# Designing an antibody Fv against a FLYWCH-type domain-containing protein

The target is a FLYWCH-type domain-containing protein from Tubulinosematidae.

Target sequence: MKEELLKLYSLKNRELMVYDEYIYGFDKNNKHNRSWRCKIKGCKGRLYTDYEDKDVIKTVSHDHDPIPLEVAHIMIINKLRGLI

Starting Fv, numbered sequentially along each chain: VH: EVQLQESGPSLVKPSQTLSLTCSVTGDSVTTQSLSWIRKFPGNKLEYMGYINSKGGTYYHPSLKSRISITRDTSKNQHYLQLSSVTTEDTATYYCANLRRYYWGEGTLVTVSA VL: DIVLTQSPATLSVTPGDSVSLSCRASQSVLILLHWYQQKSHESPRLLIKYADILQSGIPSRFSGSGSGTDFTLSINSVETEDFGMYFCQQAYSKLYTFGGGTKLEIK

The predicted pose of the binder on its target:
Amino acid sequence: MKEELLKLYSLKNRELMVYDEYIYGFDKNNKHNRSWRCKIKGCKGRLYTDYEDKDVIKTVSHDHDPIPLEVAHIMIINKLRGLI
Amino acid sequence: EVQLQESGPSLVKPSQTLSLTCSVTGDSVTTQSLSWIRKFPGNKLEYMGYINSKGGTYYHPSLKSRISITRDTSKNQHYLQLSSVTTEDTATYYCANLRRYYWGEGTLVTVSA
Amino acid sequence: DIVLTQSPATLSVTPGDSVSLSCRASQSVLILLHWYQQKSHESPRLLIKYADILQSGIPSRFSGSGSGTDFTLSINSVETEDFGMYFCQQAYSKLYTFGGGTKLEIK
Repeated sequence: MKEELLKLYSLKNRELMVYDEYIYGFDKNNKHNRSWRCKIKGCKGRLYTDYEDKDVIKTVSHDHDPIPLEVAHIMIINKLRGLI
Repeated sequence: EVQLQESGPSLVKPSQTLSLTCSVTGDSVTTQSLSWIRKFPGNKLEYMGYINSKGGTYYHPSLKSRISITRDTSKNQHYLQLSSVTTEDTATYYCANLRRYYWGEGTLVTVSA
Repeated sequence: DIVLTQSPATLSVTPGDSVSLSCRASQSVLILLHWYQQKSHESPRLLIKYADILQSGIPSRFSGSGSGTDFTLSINSVETEDFGMYFCQQAYSKLYTFGGGTKLEIK
């Protein structure tokens, strides 16, 4: 696998996933995968992973450009909290 | 597995247009962006620009007057055109996805009379 | 453009030595800095993303540090397969830029 999923946590300890310079919040377990919703309000972007959160199954396109600065900020916060 | 493969002429004459193809397998040009990068003799890398999944392009300012990055969604291919080349455009050219960190093998293009 | 200056240009070492490679950015890139290795006749290989996240499959002797403008790639006890070129790359700007590279070569 040439790209990686990066699991992070919100200030309220909810699961976040970074992929392709987008940030997702956990949505639900489905019959065959786990689904994730883009954190940007109103965006239709989605990410689907296997049950172990190791592989991307598919994505649904976002309504906005990648958000690398927001990714950097949440990563810094996670690092300060000792979570990564 | 995603694979990127550059192809095109290895020798181009000055003042001509350099034209390269990036063939994509294991991924779609309609869902992913692609960048072109070149490595000069002496190992200096230059980011040239990209095309996003919607067909929008972004070019390095120093190349903007000479560069075109396009795609053909039916062939799952991206294209680089660089016009009015000189010997200073001699380099190994790569296509890559710099958000997912995968690169093609690269193709050497020599610009020589 | 955000300029990335790598130093030294060349490091000549004996296997077993520990080394540090520097990357300095002309403006802050936060932690949006990645390190690649490129061996002869190969495509660049991602070693470290976001300044210090070691990629799966990369030996633990590699590590990254830094934020803002000053970044370091460290190799603890260089092995013979480590010789080659090392590049930093910033992802702060949509127009990515690369450092000039450090060549790691056998002494």

All structures and binding effects here are computed, not measured.

Round 1. VL I31K, D52S and Y96K yield a far looser predicted binder than the starting design, our first reference. In that design, VL I31 rests on target helix residues A72, M75 and I76, VL D52 pairs with target K79, and VL Y96 grazes target E21. The variant cannot be placed reliably, perhaps because it puts charge against a nonpolar patch and removes a salt bridge.

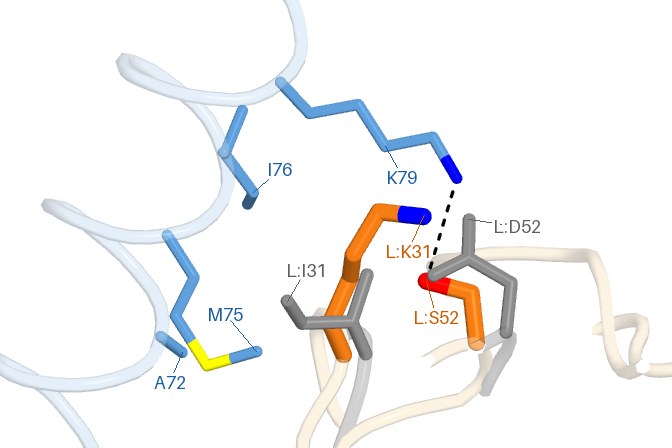
VL I31K and D52S near target A72, M75, I76 and K79, with old side chains gray, new ones orange and target residues blue. Throughout, dashed lines are the polar contacts of just the one model drawn; the text counts only contacts that most of the models share.

Round 2. Following VH S53Y and R99Y, predicted binding is enhanced, and this variant becomes the reference. VH 53, previously without a steady partner, now lies along target loop residues D63, H64 and D65, hydrogen-bonding to the D63 backbone. VH 99 trades its salt bridge with target D20 for packing against P66 and P68, plausibly because aromatic rings suit prolines. The pose shifts, shedding some contacts but linking VH S33 to target D65, and VL K49 and Y50 to target E21.

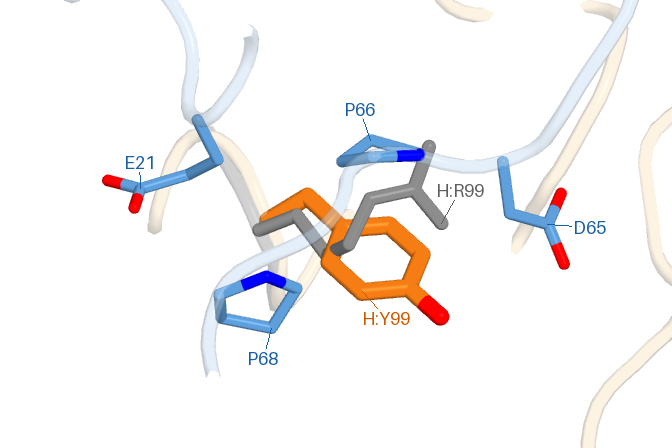
VH R99Y near target E21, D65, P66 and P68, with the old binder overlaid on the new pose.

Round 3. VH Y99K and R100N are likely very detrimental to binding. The lysine keeps only target P66, and the asparagine replaces a salt bridge to target D20 with a hydrogen bond. The links from VH S33 to target D65 and VL K49 to target E21 also disappear.

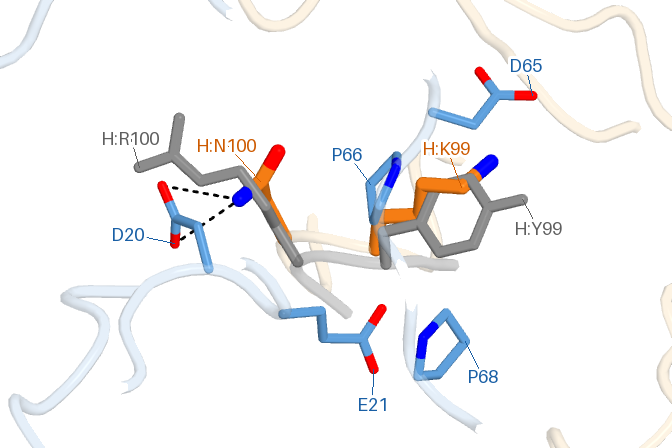
VH Y99K and R100N near target D20, E21, D65, P66 and P68.

Round 4. The VH Q32L, K54D and Y101F variant has a higher estimated affinity than the reference and replaces it. VH 101 now packs against target E21 instead of hydrogen-bonding to it, while VH L32 and D54 have no steady target partners. VH R100 gains target P66, but VL Y50 loses contacts, so the cause of the improvement is unclear.

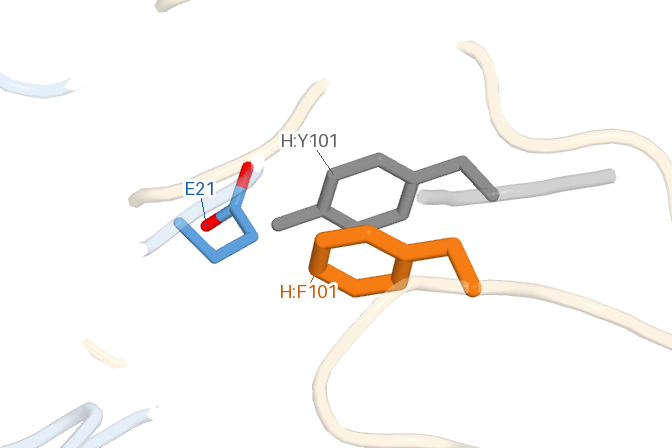
VH Y101F beside target E21.

Round 5. The edit set VH Y99N and VL I31F is predicted to fall far short of the reference. No dependable pose emerges. Asparagine may be too small and polar to cover target P66 and P68, and phenylalanine may crowd the helix where isoleucine fits.

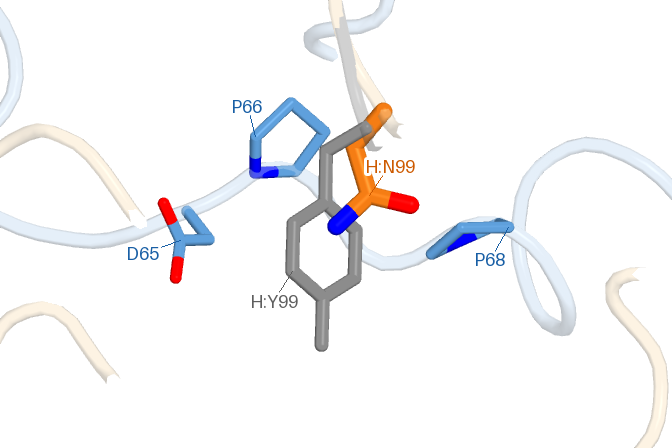
VH Y99N, overlaid on the earlier pose, near target D65, P66 and P68.

Round 6. VL I53M and K94V yield a binder modelled as roughly equivalent to the reference, and are not kept. The methionine retains target M75 and adds L6 without evident benefit. VL 94 has no steady target contact before or after.

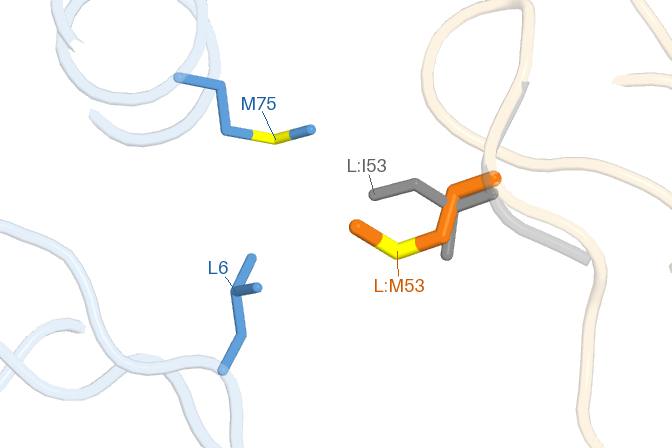
VL I53M beside target L6 and M75.

Round 7. Following VL L30H, K49R and Y50I, predicted binding is sharply reduced. In the reference, VL L30 touches target I76, VL K49 and Y50 both bond to target E21, and the tyrosine also covers target V71, A72 and M75. Isoleucine cannot supply that hydrogen bond, although the new pose is too uncertain to interpret.

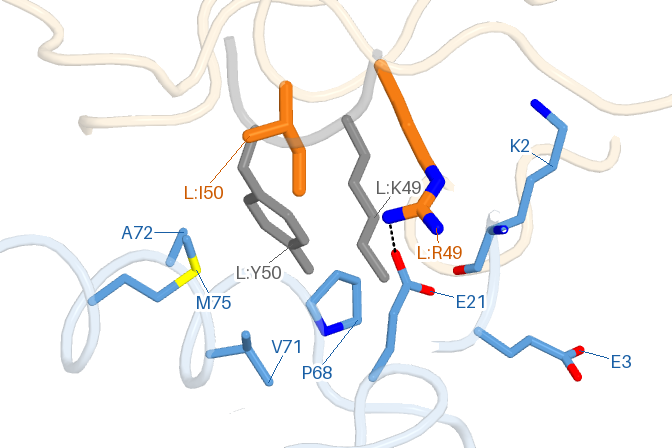
VL Y50I and K49R near target E3, E21, V71, A72 and M75.

Round 8. VH Y99K with VL L30D and Y96L is likely very harmful to binding. Charges replace the ring on the target's prolines and the leucine on target I76, which may spoil both nonpolar contacts. The original VL Y96 only brushes target P68. The variant has no trustworthy pose.

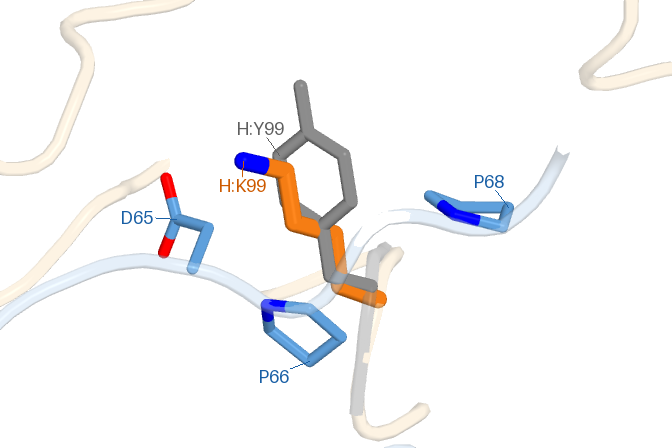
VH Y99K, overlaid on the earlier pose, near target D65, P66 and P68.

Round 9. With VH Y99L and VL I31L, estimated affinity is close to that of the reference, which stays. VH L99 still covers target D65, P66 and P68, suggesting that an aromatic ring is not essential. VL L31 keeps target M75 and I76 while exchanging A72 for K79.

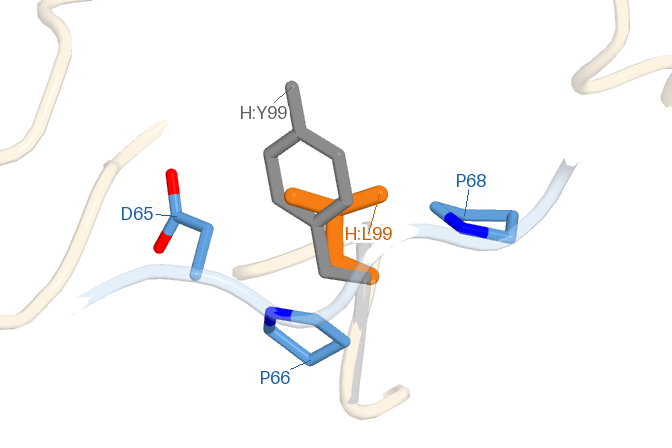
VH Y99L beside target D65, P66 and P68.

Round 10. The pair VL D52N and I53M is predicted to underperform the reference. VL 52 loses its salt bridge and only skims target K79, VL 53 stays on target M75, and VH Y53 leaves target D65. Since round 6 tolerates this methionine, the lost charge is the likelier cause.

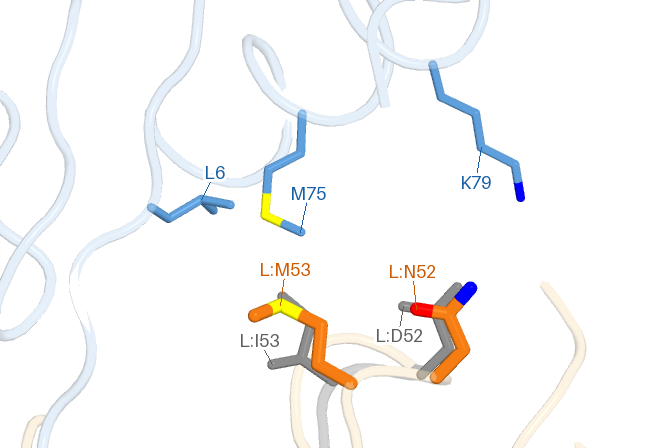
VL I53M and D52N near target L6, M75 and K79.

Round 11. VH F101L and VL L30N yield a much looser predicted binder. VH 101 lets go of target E21, and VL 30 goes from packing against target I76 to glancing contacts along the helix. VH R100 also loses target P66. Thinner packing in both chains may explain the drop.

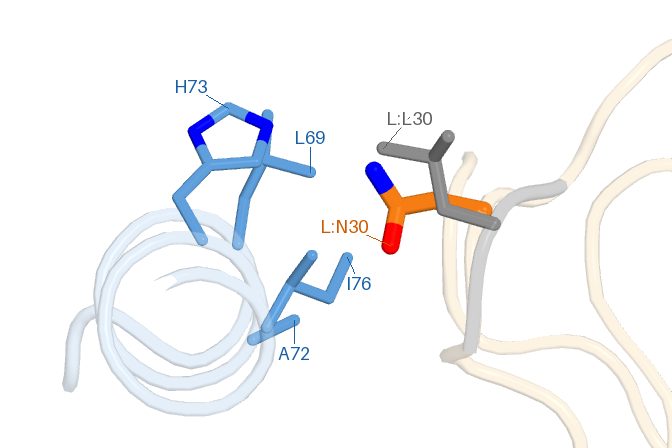
VL L30N near target L69, A72, H73 and I76.

Round 12. Following VL K49M and S56M, computed binding is greatly reduced. VL 56 still touches target E4, but the framework position VL 49 loses its salt bridge to target E21, and VH R100 slips off target P66. Methionine approximates lysine's length without its charge, so the charge probably matters.

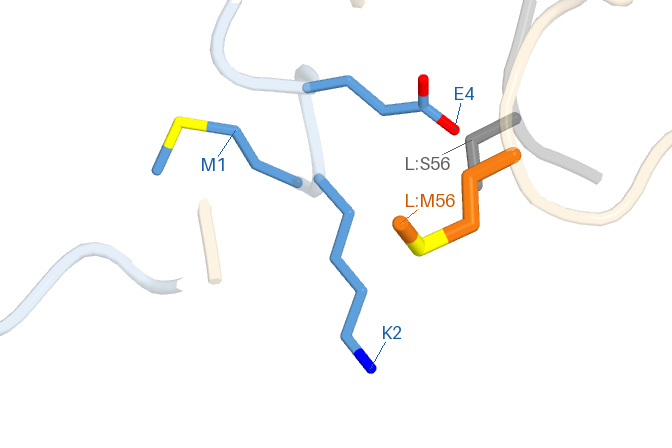
VL S56M near target M1, K2 and E4.

Round 13. VH Y99H and VL Y50M are likely to weaken binding severely. No reliable pose is found. Histidine offers the target's prolines a smaller, more polar ring, and methionine lacks the hydroxyl that can bond to target E21, so either could contribute.

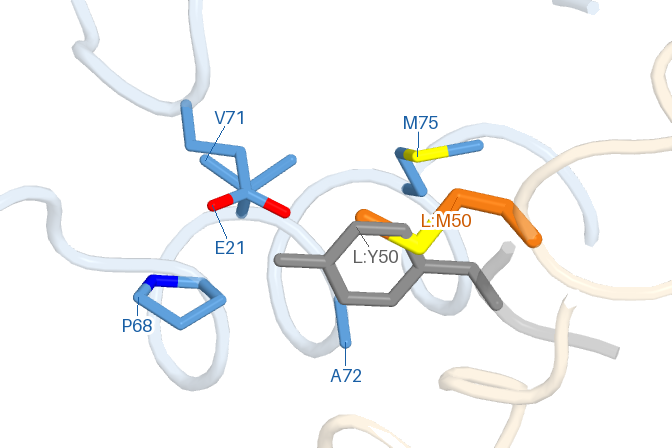
VL Y50M near target E21, P68, V71, A72 and M75.

Round 14. The VH S33N and Y99W variant's estimated affinity is far below that of the reference. Both positions keep their partners: VH 33 bonds to target D65, and VH 99 covers target D65, P66 and P68. However, VH R100 and F101 lose their packing on target P66 and E21, respectively, perhaps displaced by the added bulk.

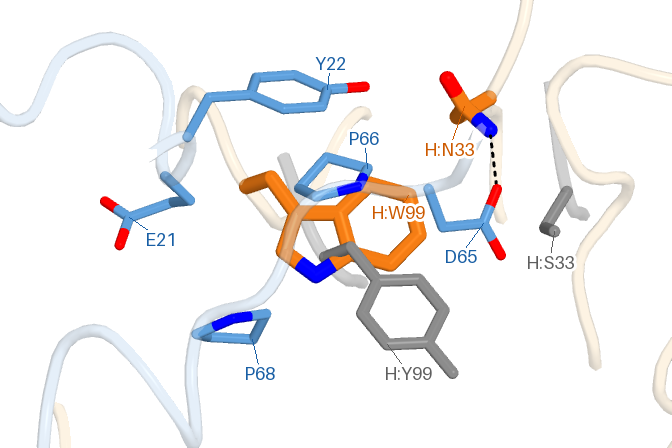
VH Y99W and S33N near target E21, Y22, D65, P66 and P68.

Round 15. The set VL Y50F and S56V is predicted to trail the reference by a wide margin. VL 56 stays against target E4. The phenylalanine keeps the helix contacts but cannot hydrogen-bond to target E21, and VL K49 switches from target E21 to E3. Packing alone apparently does not replace these polar links.

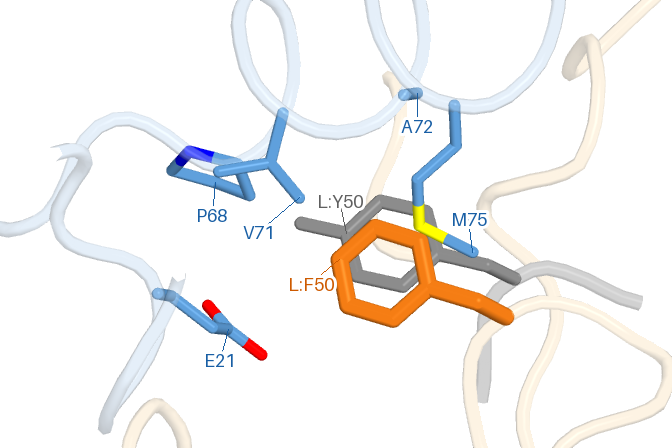
VL Y50F near target E21, P68, V71, A72 and M75.

Round 16. VH S33Q and Y102R with VL L30R yield a far weaker predicted binder. Its pose is unresolved. Glutamine may be too long to reproduce serine's bond to target D65, and arginine may suit target I76 less than leucine does. The original VH Y102 only grazes target D20.

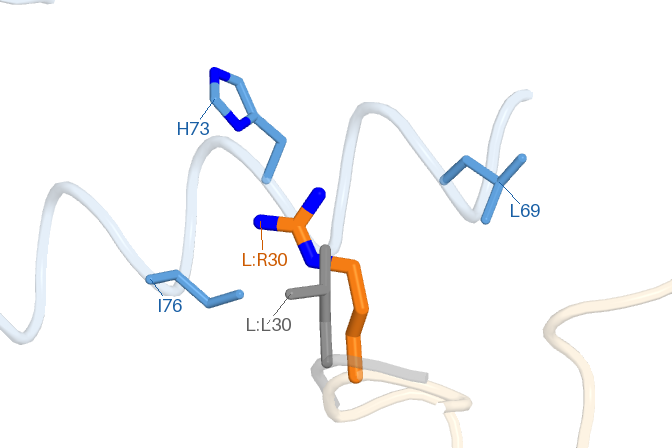
VL L30R near target L69, H73 and I76.

Round 17. Following VH Y99I with VL L30Y and Y92V, expected binding drops steeply. The isoleucine retains target D65, P66 and P68, but VL 30 and 92 now scarcely reach their respective target partners, I76 and L69. VH Y53 also loses target D63. Poorer packing along the helix is a plausible cause.

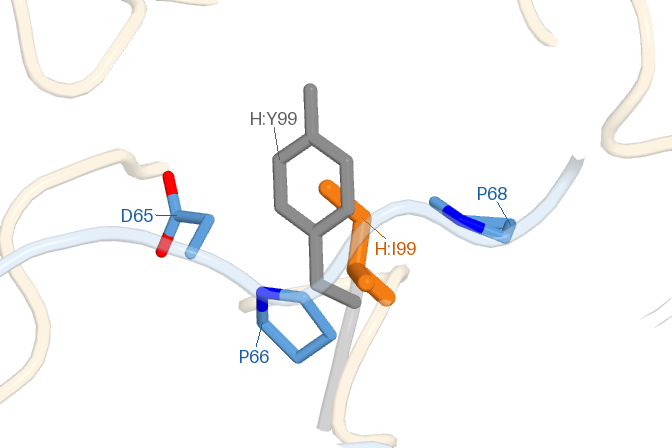
VH Y99I beside target D65, P66 and P68.

Round 18. VH Y53S and Y102F with VL Y50N are likely very damaging to binding. The serine bonds to target D65 but gives up tyrosine's broad loop coverage. The asparagine leaves the target helix and hardly reaches E21. VH 102 remains marginal, while VH S33, R100 and F101 each lose a contact, suggesting a wider loosening.

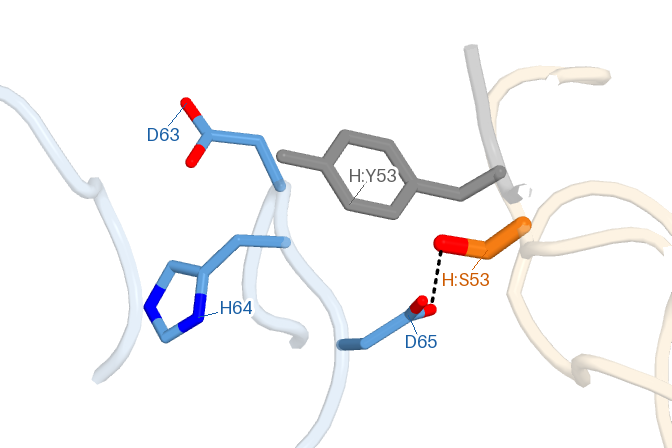
VH Y53S beside target D63, H64 and D65.

The best design overall comes from round 4. It carries VH Q32L, S53Y, K54D, R99Y and Y101F with an unchanged VL, and is predicted to bind far better than the start, through a confidently modelled interface.

Final design: VH: EVQLQESGPSLVKPSQTLSLTCSVTGDSVTTLSLSWIRKFPGNKLEYMGYINYDGGTYYHPSLKSRISITRDTSKNQHYLQLSSVTTEDTATYYCANLYRFYWGEGTLVTVSA VL: DIVLTQSPATLSVTPGDSVSLSCRASQSVLILLHWYQQKSHESPRLLIKYADILQSGIPSRFSGSGSGTDFTLSINSVETEDFGMYFCQQAYSKLYTFGGGTKLEIK

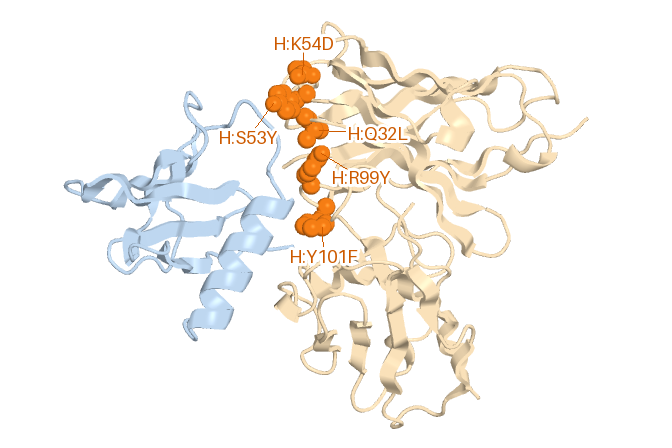
The final complex, with the target pale blue, the binder pale orange and side chains that differ from the start as orange spheres.

Every round combines edits, so preferences at single positions are inferences. On the target stretch from D63 to P68, the predictions favor tyrosine at VH 53, a small hydrogen-bonding serine at VH 33, and tyrosine at VH 99, where leucine also appears acceptable. At the acidic target pair, they favor VH R100 opposite D20, and VL K49, VL Y50 and VH F101 supplying charge, a hydroxyl and packing around E21. Along the target helix, they favor aliphatic side chains at VL 30, 31, 32 and 53, tyrosine at VL 92, and an acid at VL 52 facing target K79.

The predictions disfavor designs that put polar or charged residues at VL 30 or 31, remove the charge at VL 49 or 52, or replace VL Y50. Variants with lysine, asparagine, histidine, tryptophan or isoleucine at VH 99 also fare poorly, though their companion edits may share the responsibility.